Mutations in a minibinder directed against a tail protein

The target was a tail protein, or possibly one domain of it, with the sequence: MHYEMALKCKAAVAKFAAENGLRVAGDNVDFIPPRGGETYLKASYVEADSRSVDLSRKCRVYLAMVQIDVIFKPGIGTDRARLIAQNVAKYFPEGKILGDDKINLYVSEWAEVHGVQKAQTGWFFPVRFTVRCEQMEASGYALT

The starting design was an 84-residue minibinder with the sequence: SKKLLKTMKKLYKLAEKDDKARILVDNIYFVLEDLVNYDDGHSNSGIDIKIEVIEEMVEIYDNLDPEFEKKIDKLIKILESLKQ

In silico complex, binder last:
């Protein structure tokens, strides 16, 4: 289930980025040459353990944390990046449906903007939220 | 996939002087990531999710160059060809 959940989360982030004229940096890949100096997003997905919510084990709950980093160049101030981070958080309110008819996936804990961090790749504002997927039966997902 | 990588390179070239098109291609690349650069495992449902969001993102932008949009259509056809 986490495969489809992670893809749905990536799709939502990509859509936000397209709507707001931002790019999302690929994780663990560098095929596309970087465009220097501009503010951009990076998305991270962290799986949590799945659990059953009933005694028959017919309903499973999958939890994950999503972090979206608003990355910007040092020395340009923080106001624009903080505004972008606030808009990211507003895009992922508690209860937002990220799934479809096949995947019951939604934001389960509201997005919060955390304080600015300083890294070699640039300064960033982390935005974190939790997603929840409920699956009525332990149906397999495609393994290939 | 070799076909995906080749198509993505052509999209970046077509988007070279159009900021809207470049942002779109960057976000398409983000959605596709490992599938473009590596022959990682995939599923039909994963490919469907990728196609859906690509189509949604293209709809955000109007007045894209017809040649660029045609190349996006080719990209989608390649993705569909990976389904079992």
């Amino acid at each position: 289930m986490h495969y489809e959940m992670a893809l749905k989360c990536k799709a939502a982030v990509a859509k936000f980025a397209a709507e707001n004229g931002l790019r999302v940096a690929g994780d663990n890949v560098d095929f596309i040459p970087p465009r220097g100096g501009e503010t951009y997003l990076k998305a991270s997905y962290v799986e949590a353990d799945s659990r059953s919510v009933d005694l028959s084990r017919k309903c499973r709950v999958y939890l994950a944390m999503v972090q979206i980093d608003v990355i910007f160049k040092p020395g340009i101030g923080t106001d624009r990046a903080r505004l972008i981070a606030q808009n990211v958080a507003k895009y992922f309110p508690e209860g937002k449906i990220l799934g479809d008819d096949k995947i019951n996936l939604y934001v389960s804990e509201w997005a919060e903007v955390h304080g600015v961090q300083k890294a070699q790749t640039g300064w960033f504002f982390p935005v974190r939220f939790t997603v929840r997927c409920e699956q009525m039966e332990a149906s397999g997902y495609a393994l290939t | 996939s070799k076909k995906l990588l080749k198509t993505m390179k052509k999209l970046y070239k077509l988007a070279e002087k159009d900021d809207k098109a470049r942002i779109l291609v960057d976000n398409i690349y983000f959605v596709l990531e490992d599938l473009v650069n590596y022959d990682d495992g995939h599923s039909n449902s994963g490919i469907d999710i990728k196609i859906e969001v690509i189509e949604e993102m293209v709809e955000i932008y109007d007045n894209l160059d017809p040649e660029f949009e045609k190349k996006i259509d080719k990209l989608i056809k390649i993705l569909e060809s990976l389904k079992q």

All structures and changes in binding described here were computed, not measured.

The first design carried Y29K+E56G. Y29, in the binder's second helix, lay against target F31 and I32, while E56, in the third, grazed target K15. Predicted binding fell far below that of the running best, here the starting design. The lysine only brushed target V29 and D30, the glycine made no lasting contact, and the first helix lost several contacts with target F31 and I32. Lost aromatic packing or a helix destabilized by glycine could have been responsible.

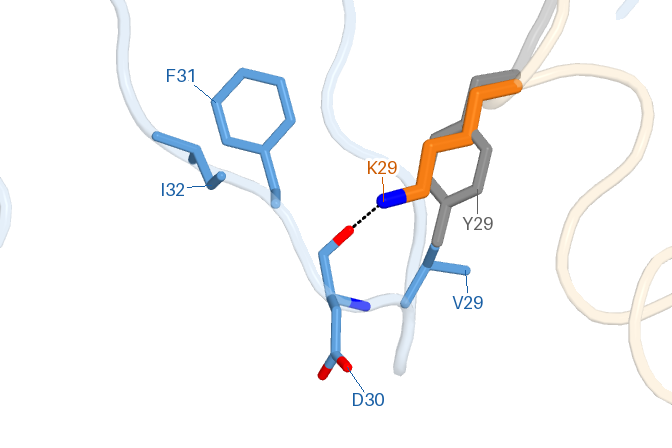
Y29K beside target V29, D30, F31 and I32, with the old side chain in gray, the new one in orange and target residues in blue. In every panel, a dashed line is a polar contact in that particular model; only those that persist from model to model count as bonds in the text.

Y29H replaced the same tyrosine, the neighbor of target F31 and I32, with a smaller ring. This variant was predicted to bind about as well as the running best. The histidine rested on target V29 instead, and binder Y12 lost touch with target I32. The tyrosine's particular contacts therefore appeared dispensable.

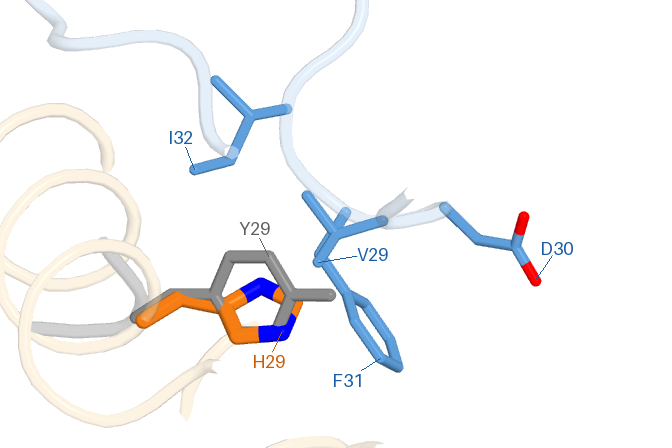
Y29H with target V29, D30, F31 and I32.

S45R altered a serine in the third helix that hydrogen-bonded to target E4. The variant's computed affinity was higher than that of the running best, and the mutation was carried forward. The arginine formed salt bridges with target E4 and D100 and lay along target K102. Its long, positively charged side chain could reach both acids, which probably outweighed repulsion from target K8 and K102.

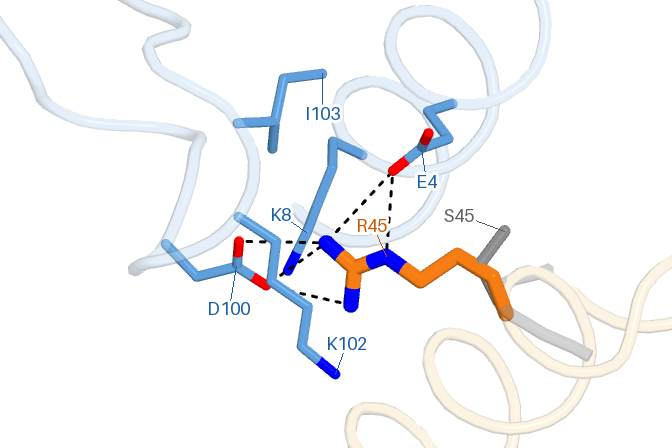
S45R among target E4, K8, D100, K102 and I103.

F30N changed a phenylalanine in the second helix that nestled among target K10, A14, V24 and A43. In the model, this variant engaged the target less strongly than the running best did. The asparagine retained contact with target V24 and made hydrogen bonds involving target K10 and the backbone of A25, but did not reach A14 or A43. Polar bonds were apparently a poor exchange for a ring covering this largely nonpolar site.

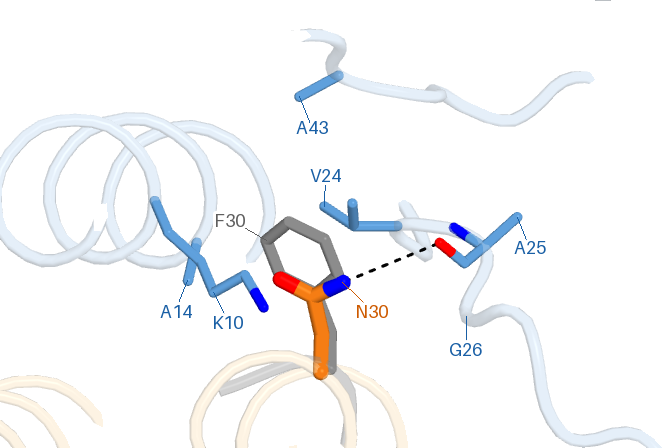
F30N with target K10, A14, V24, A25, G26 and A43.

The next design was E33A+H42V. E33, in the second helix, formed a salt bridge with target K10 but also sat near acidic target D27, while H42, in a binder loop, skimmed target Y3. The prediction placed it on par with the running best. The alanine touched target V29, and the valine remained at the fringe of target Y3. Losing the salt bridge may have been offset by relief of the repulsion from D27.

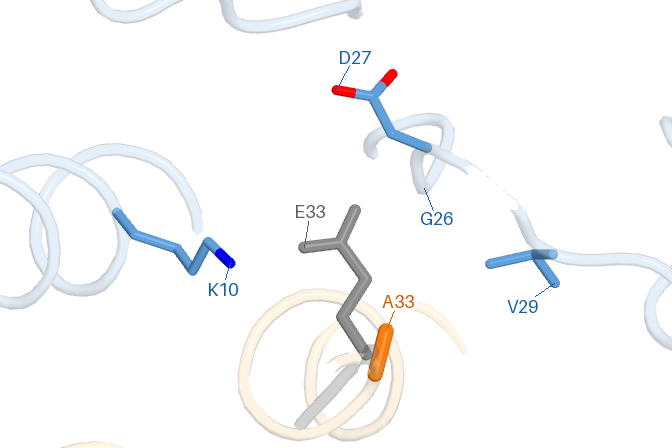
E33A near target K10, G26, D27 and V29.

In Y12F+K50W, the tyrosine of the first helix had contacted target F31 and I32, and the lysine of the third had leaned on target L7. Predicted binding was level with the running best. The phenylalanine had no persistent partner, while the tryptophan still met target L7. Either neither position was very demanding, or the two effects cancelled.

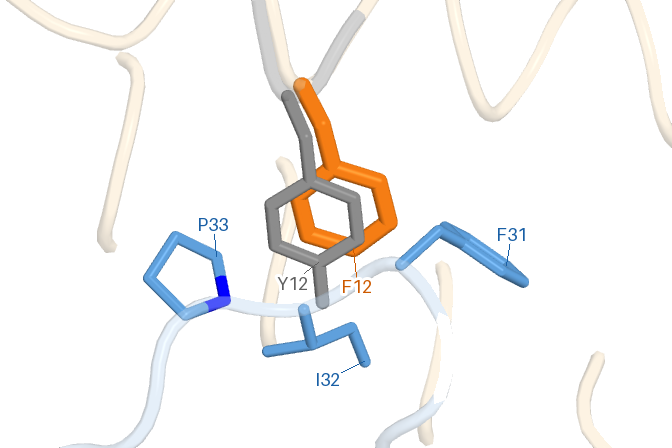
Y12F with target F31, I32 and P33.

F30D+V31T changed adjacent residues of the second helix: F30, seated among target K10, A14, V24 and A43, and V31, which lightly touched target K10 and A14. The variant was predicted to be a much weaker binder than the running best. The aspartate formed a salt bridge with target K10, but binder E33 lost its own, and the ring's nonpolar contacts disappeared. The threonine only grazed K10. Loss of the ring was a likely cause, although V31T may have contributed.

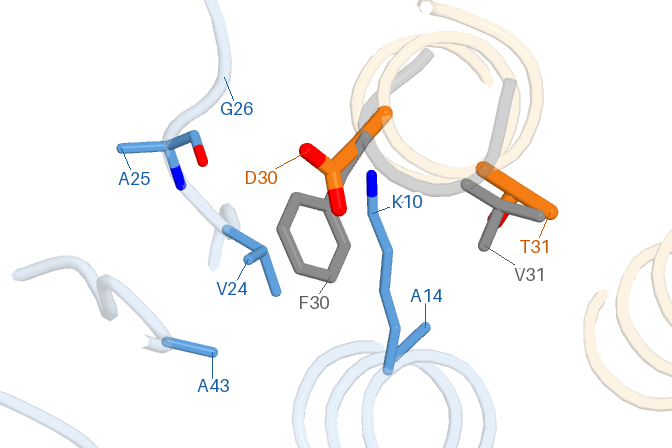
F30D+V31T with target K10, A14, V24, A25, G26 and A43.

L5T replaced a leucine in the first helix that rested against target F31. The computed affinity was essentially that of the running best. The shorter, more polar threonine made no sustained contact with the target, which suggested that the leucine had contributed little.

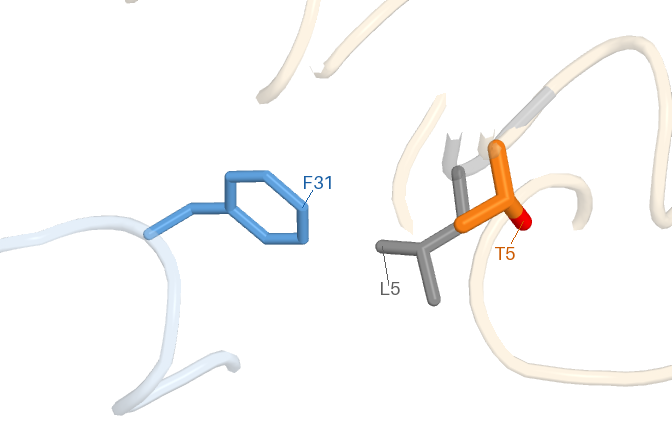
L5T beside target F31.

Y29K was then made alone. In the running best, the tyrosine lay against target N28, V29 and F31 and hydrogen-bonded to the backbone of N28. The variant was expected to engage the target about as strongly as the running best did. The lysine bonded to the backbone of target D30, while binder L5, M8 and Y12 lost contact with target F31. This tolerance pointed to E56G, or the combination, as the source of the first design's large loss, although S45R had since been added.

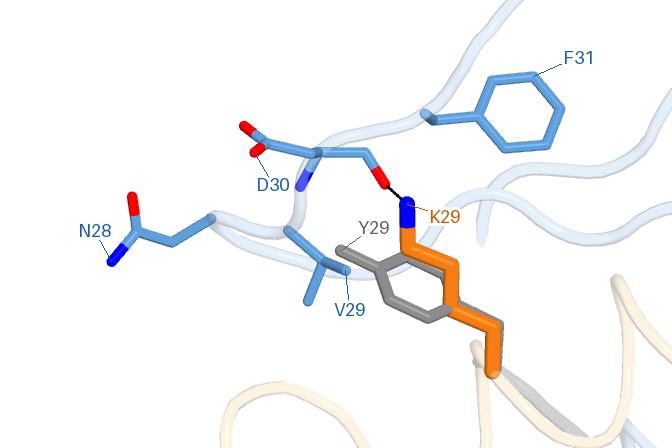
Y29K with target N28, V29, D30 and F31.

I23V shortened an isoleucine in the second helix that sat against target G21. The model indicated a binder comparable to the running best. Valine preserved the contact, so the extra carbon of isoleucine seemed unnecessary.

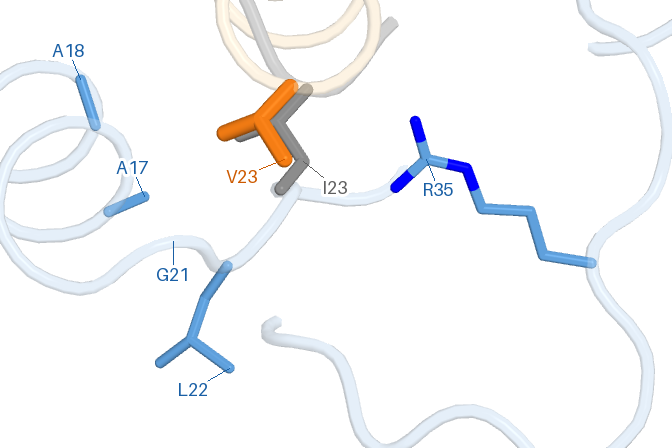
I23V near target A17, A18, G21, L22 and R35.

F30A+S43D removed the ring lodged among target K10, A14, V24 and A43, and altered a loop serine at the edge of target Y3. Predicted binding dropped relative to the running best. Of the ring's partners, the alanine touched only target V24, and the first helix lost contacts with target F31. The aspartate remained as marginal as the serine. An underfilled site at binder position 30 was the more plausible explanation, though the mutations were not separated.

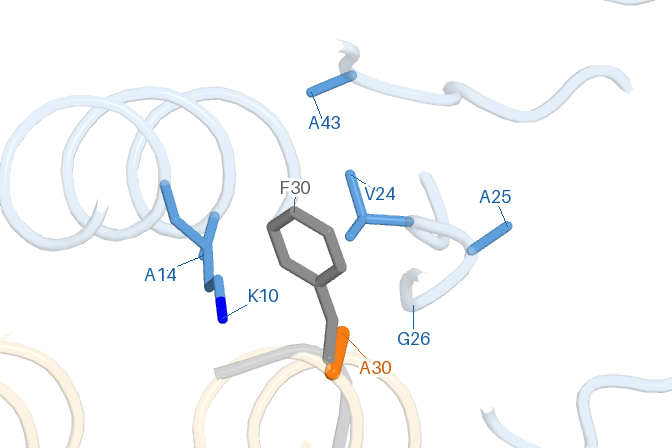
F30A with target K10, A14, V24, A25, G26 and A43.

F30D was next made by itself, again replacing the ring that contacted target K10, A14, V24 and A43. This variant was modelled as a weaker binder than the running best. The aspartate touched target V24 and had a backbone hydrogen bond with target K10, but left A14 and A43 uncovered. A small, charged residue probably suited this nonpolar surface poorly. The loss was milder than with F30D+V31T, suggesting that V31T had added to that earlier decline.

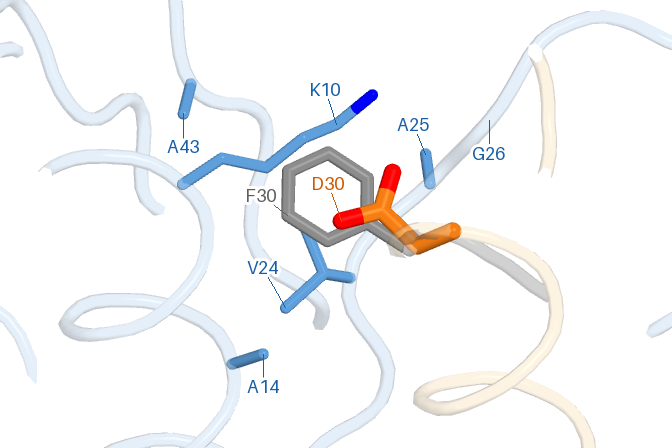
F30D with target K10, A14, V24, A25, G26 and A43.

F30W+Y61L enlarged the ring among target K10, A14, V24 and A43, and replaced a loop tyrosine that lay on target A18 and hydrogen-bonded to its backbone. The predicted affinity exceeded that of the running best, and both mutations were carried forward. The tryptophan kept the phenylalanine's partners and also reached target V13, whereas the leucine only brushed target A18. Fuller coverage of the nonpolar site would fit the losses seen with smaller residues, but neither mutation was tested alone.

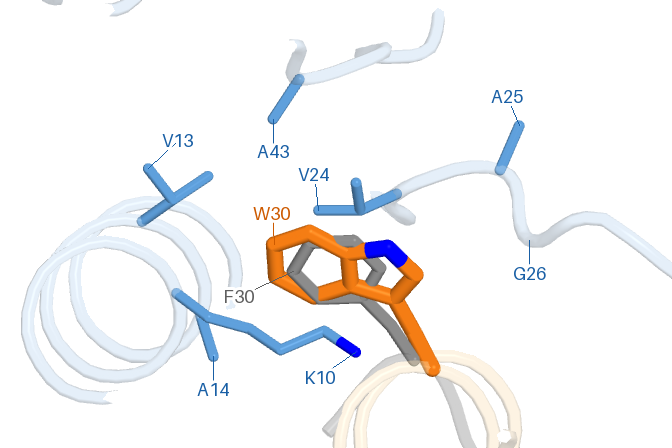
F30W with target K10, V13, A14, V24, A25, G26 and A43.

I49R changed an isoleucine in the third helix that lay across target L7 and K8. In the prediction, the variant engaged the target far less strongly than the running best did. The arginine still touched both residues and formed salt bridges with target E4 and D100, but placed its charge near target K8. Binder R45 already paired with those acids, so another arginine may have added little while costing a compact hydrophobic contact.

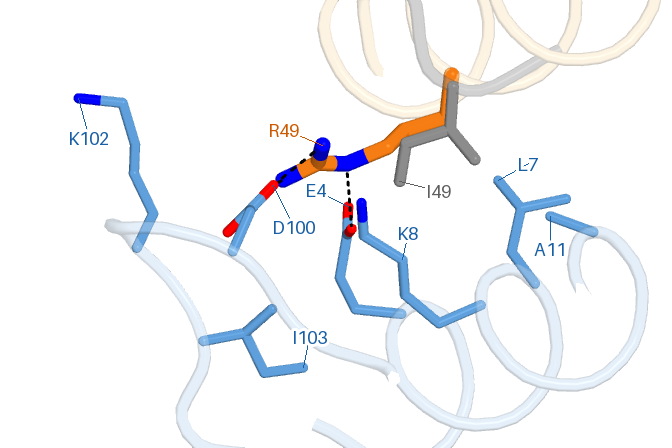
I49R among target E4, L7, K8, A11, D100, K102 and I103.

W30Q+I60N replaced the tryptophan spanning target K10, V13, A14, V24 and A43, together with an isoleucine in the third helix that contacted target A18 and E19. The calculation indicated a much looser binder than the running best. The glutamine left the ring's site, touching target V29 and bonding to the backbone of target G26 and D30. The asparagine met only target E19. Nonpolar contact was lost at both positions, and either could have contributed.

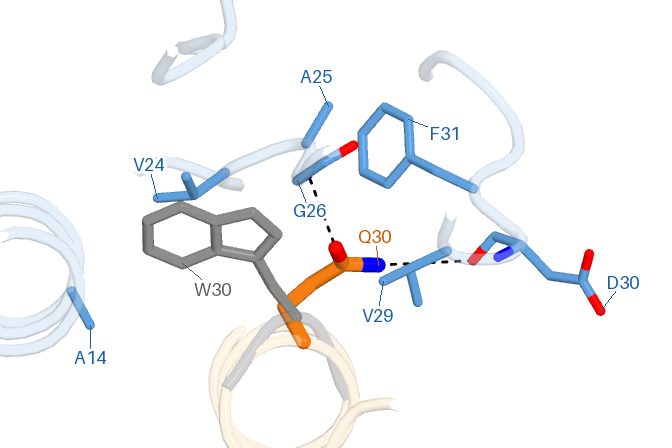
W30Q with target A14, V24, A25, G26, V29, D30 and F31.

I49A+I60W changed two isoleucines of the third helix, the former against target L7 and K8, the latter against target A18 and E19. Computed binding was far below the running best. The alanine retained only target L7 and the tryptophan only target A18, while binder R45 no longer lay against target E4. Together with I49R, this suggested a need for a sizeable hydrophobic residue at position 49, although a poorly fitting tryptophan could also have mattered.

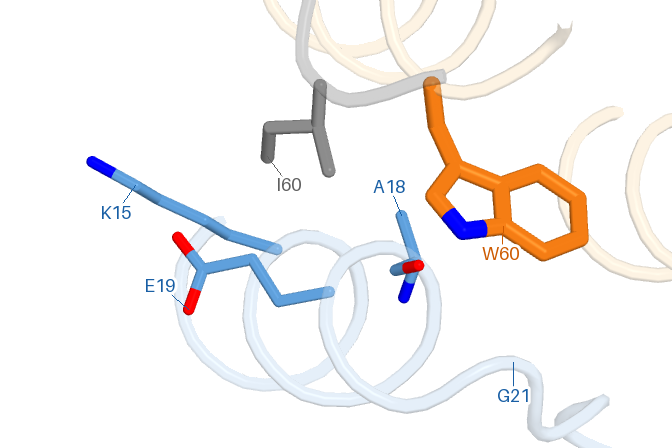
I60W near target K15, A18, E19 and G21.

Y29H+E33K altered the tyrosine beside target F31 and I32 and the glutamate that paired with target K10 and hydrogen-bonded to the backbone of target D27. The variant was predicted to be a weaker binder than the running best. The histidine kept contact with target F31, and the lysine formed a salt bridge with D27 instead of K10. Since Y29H and the design containing E33A had been tolerated in earlier backgrounds, a positive charge near target K10 was the likelier cause.

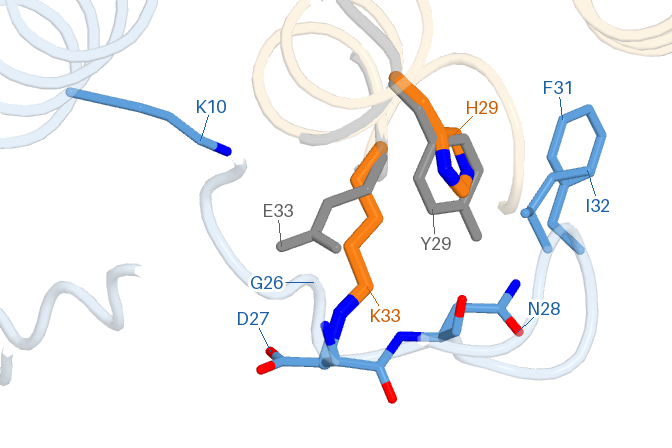
Y29H+E33K with target K10, G26, D27, N28, F31 and I32.

M57Y replaced a methionine in the third helix that lay over target A14 and A18. The modelled affinity was lower than that of the running best. The tyrosine touched both alanines and added a hydrogen bond to the backbone of A14, so the contacts did not explain the loss. A rigid ring may simply have fitted less well than flexible methionine.

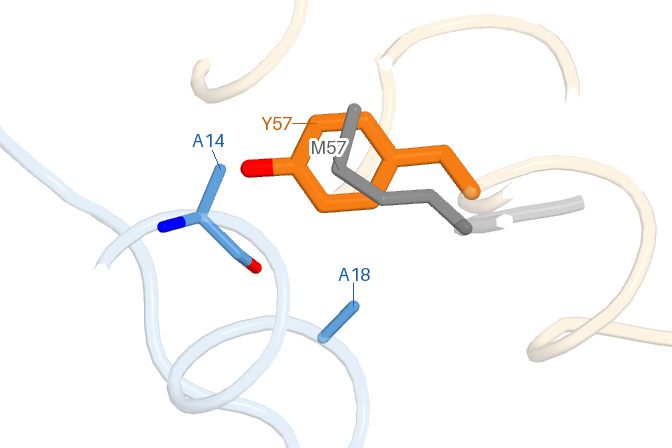
M57Y beside target A14 and A18.

The best design overall was S45R+F30W+Y61L. It had a confidently modelled interface, was predicted to bind more strongly than the starting design, and had the sequence: SKKLLKTMKKLYKLAEKDDKARILVDNIYWVLEDLVNYDDGHSNRGIDIKIEVIEEMVEILDNLDPEFEKKIDKLIKILESLKQ

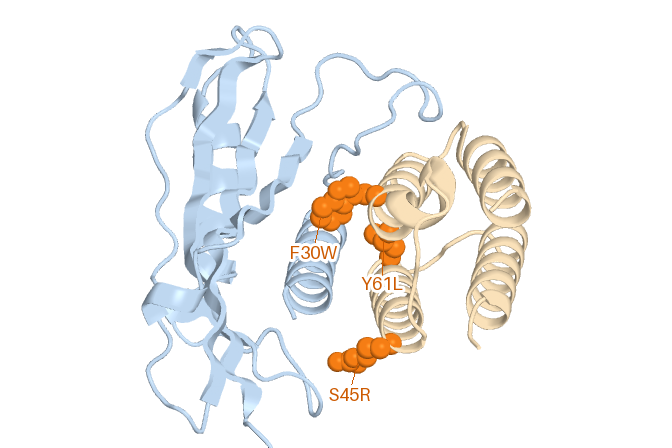
The whole final complex, with the target in pale blue, the binder in pale orange and the side chains that differ from the start as orange spheres.

Taken together, the predictions favored a large aromatic residue at binder position 30, covering the site formed by target K10, V13, A14, V24 and A43. Every design with a smaller or polar residue there fared worse, and the best carried tryptophan, introduced alongside Y61L. They also favored arginine at binder position 45, within reach of target E4 and D100. Along the rest of the third helix, they favored retaining isoleucine at 49 against target L7 and K8, methionine at 57 over target A14 and A18 and, less certainly, isoleucine at 60 beside target A18 and E19.

The binder's contacts around target F31 and I32, from positions 5, 12 and 29, appeared more forgiving, as did position 23. The predictions argued against arginine at binder position 49 and tyrosine at 57 and, on the evidence of paired mutations, against lysine at 33, glycine at 56 and threonine at 31. Above all, they disfavored giving up well-fitted hydrophobic side chains for extra hydrogen bonds or salt bridges.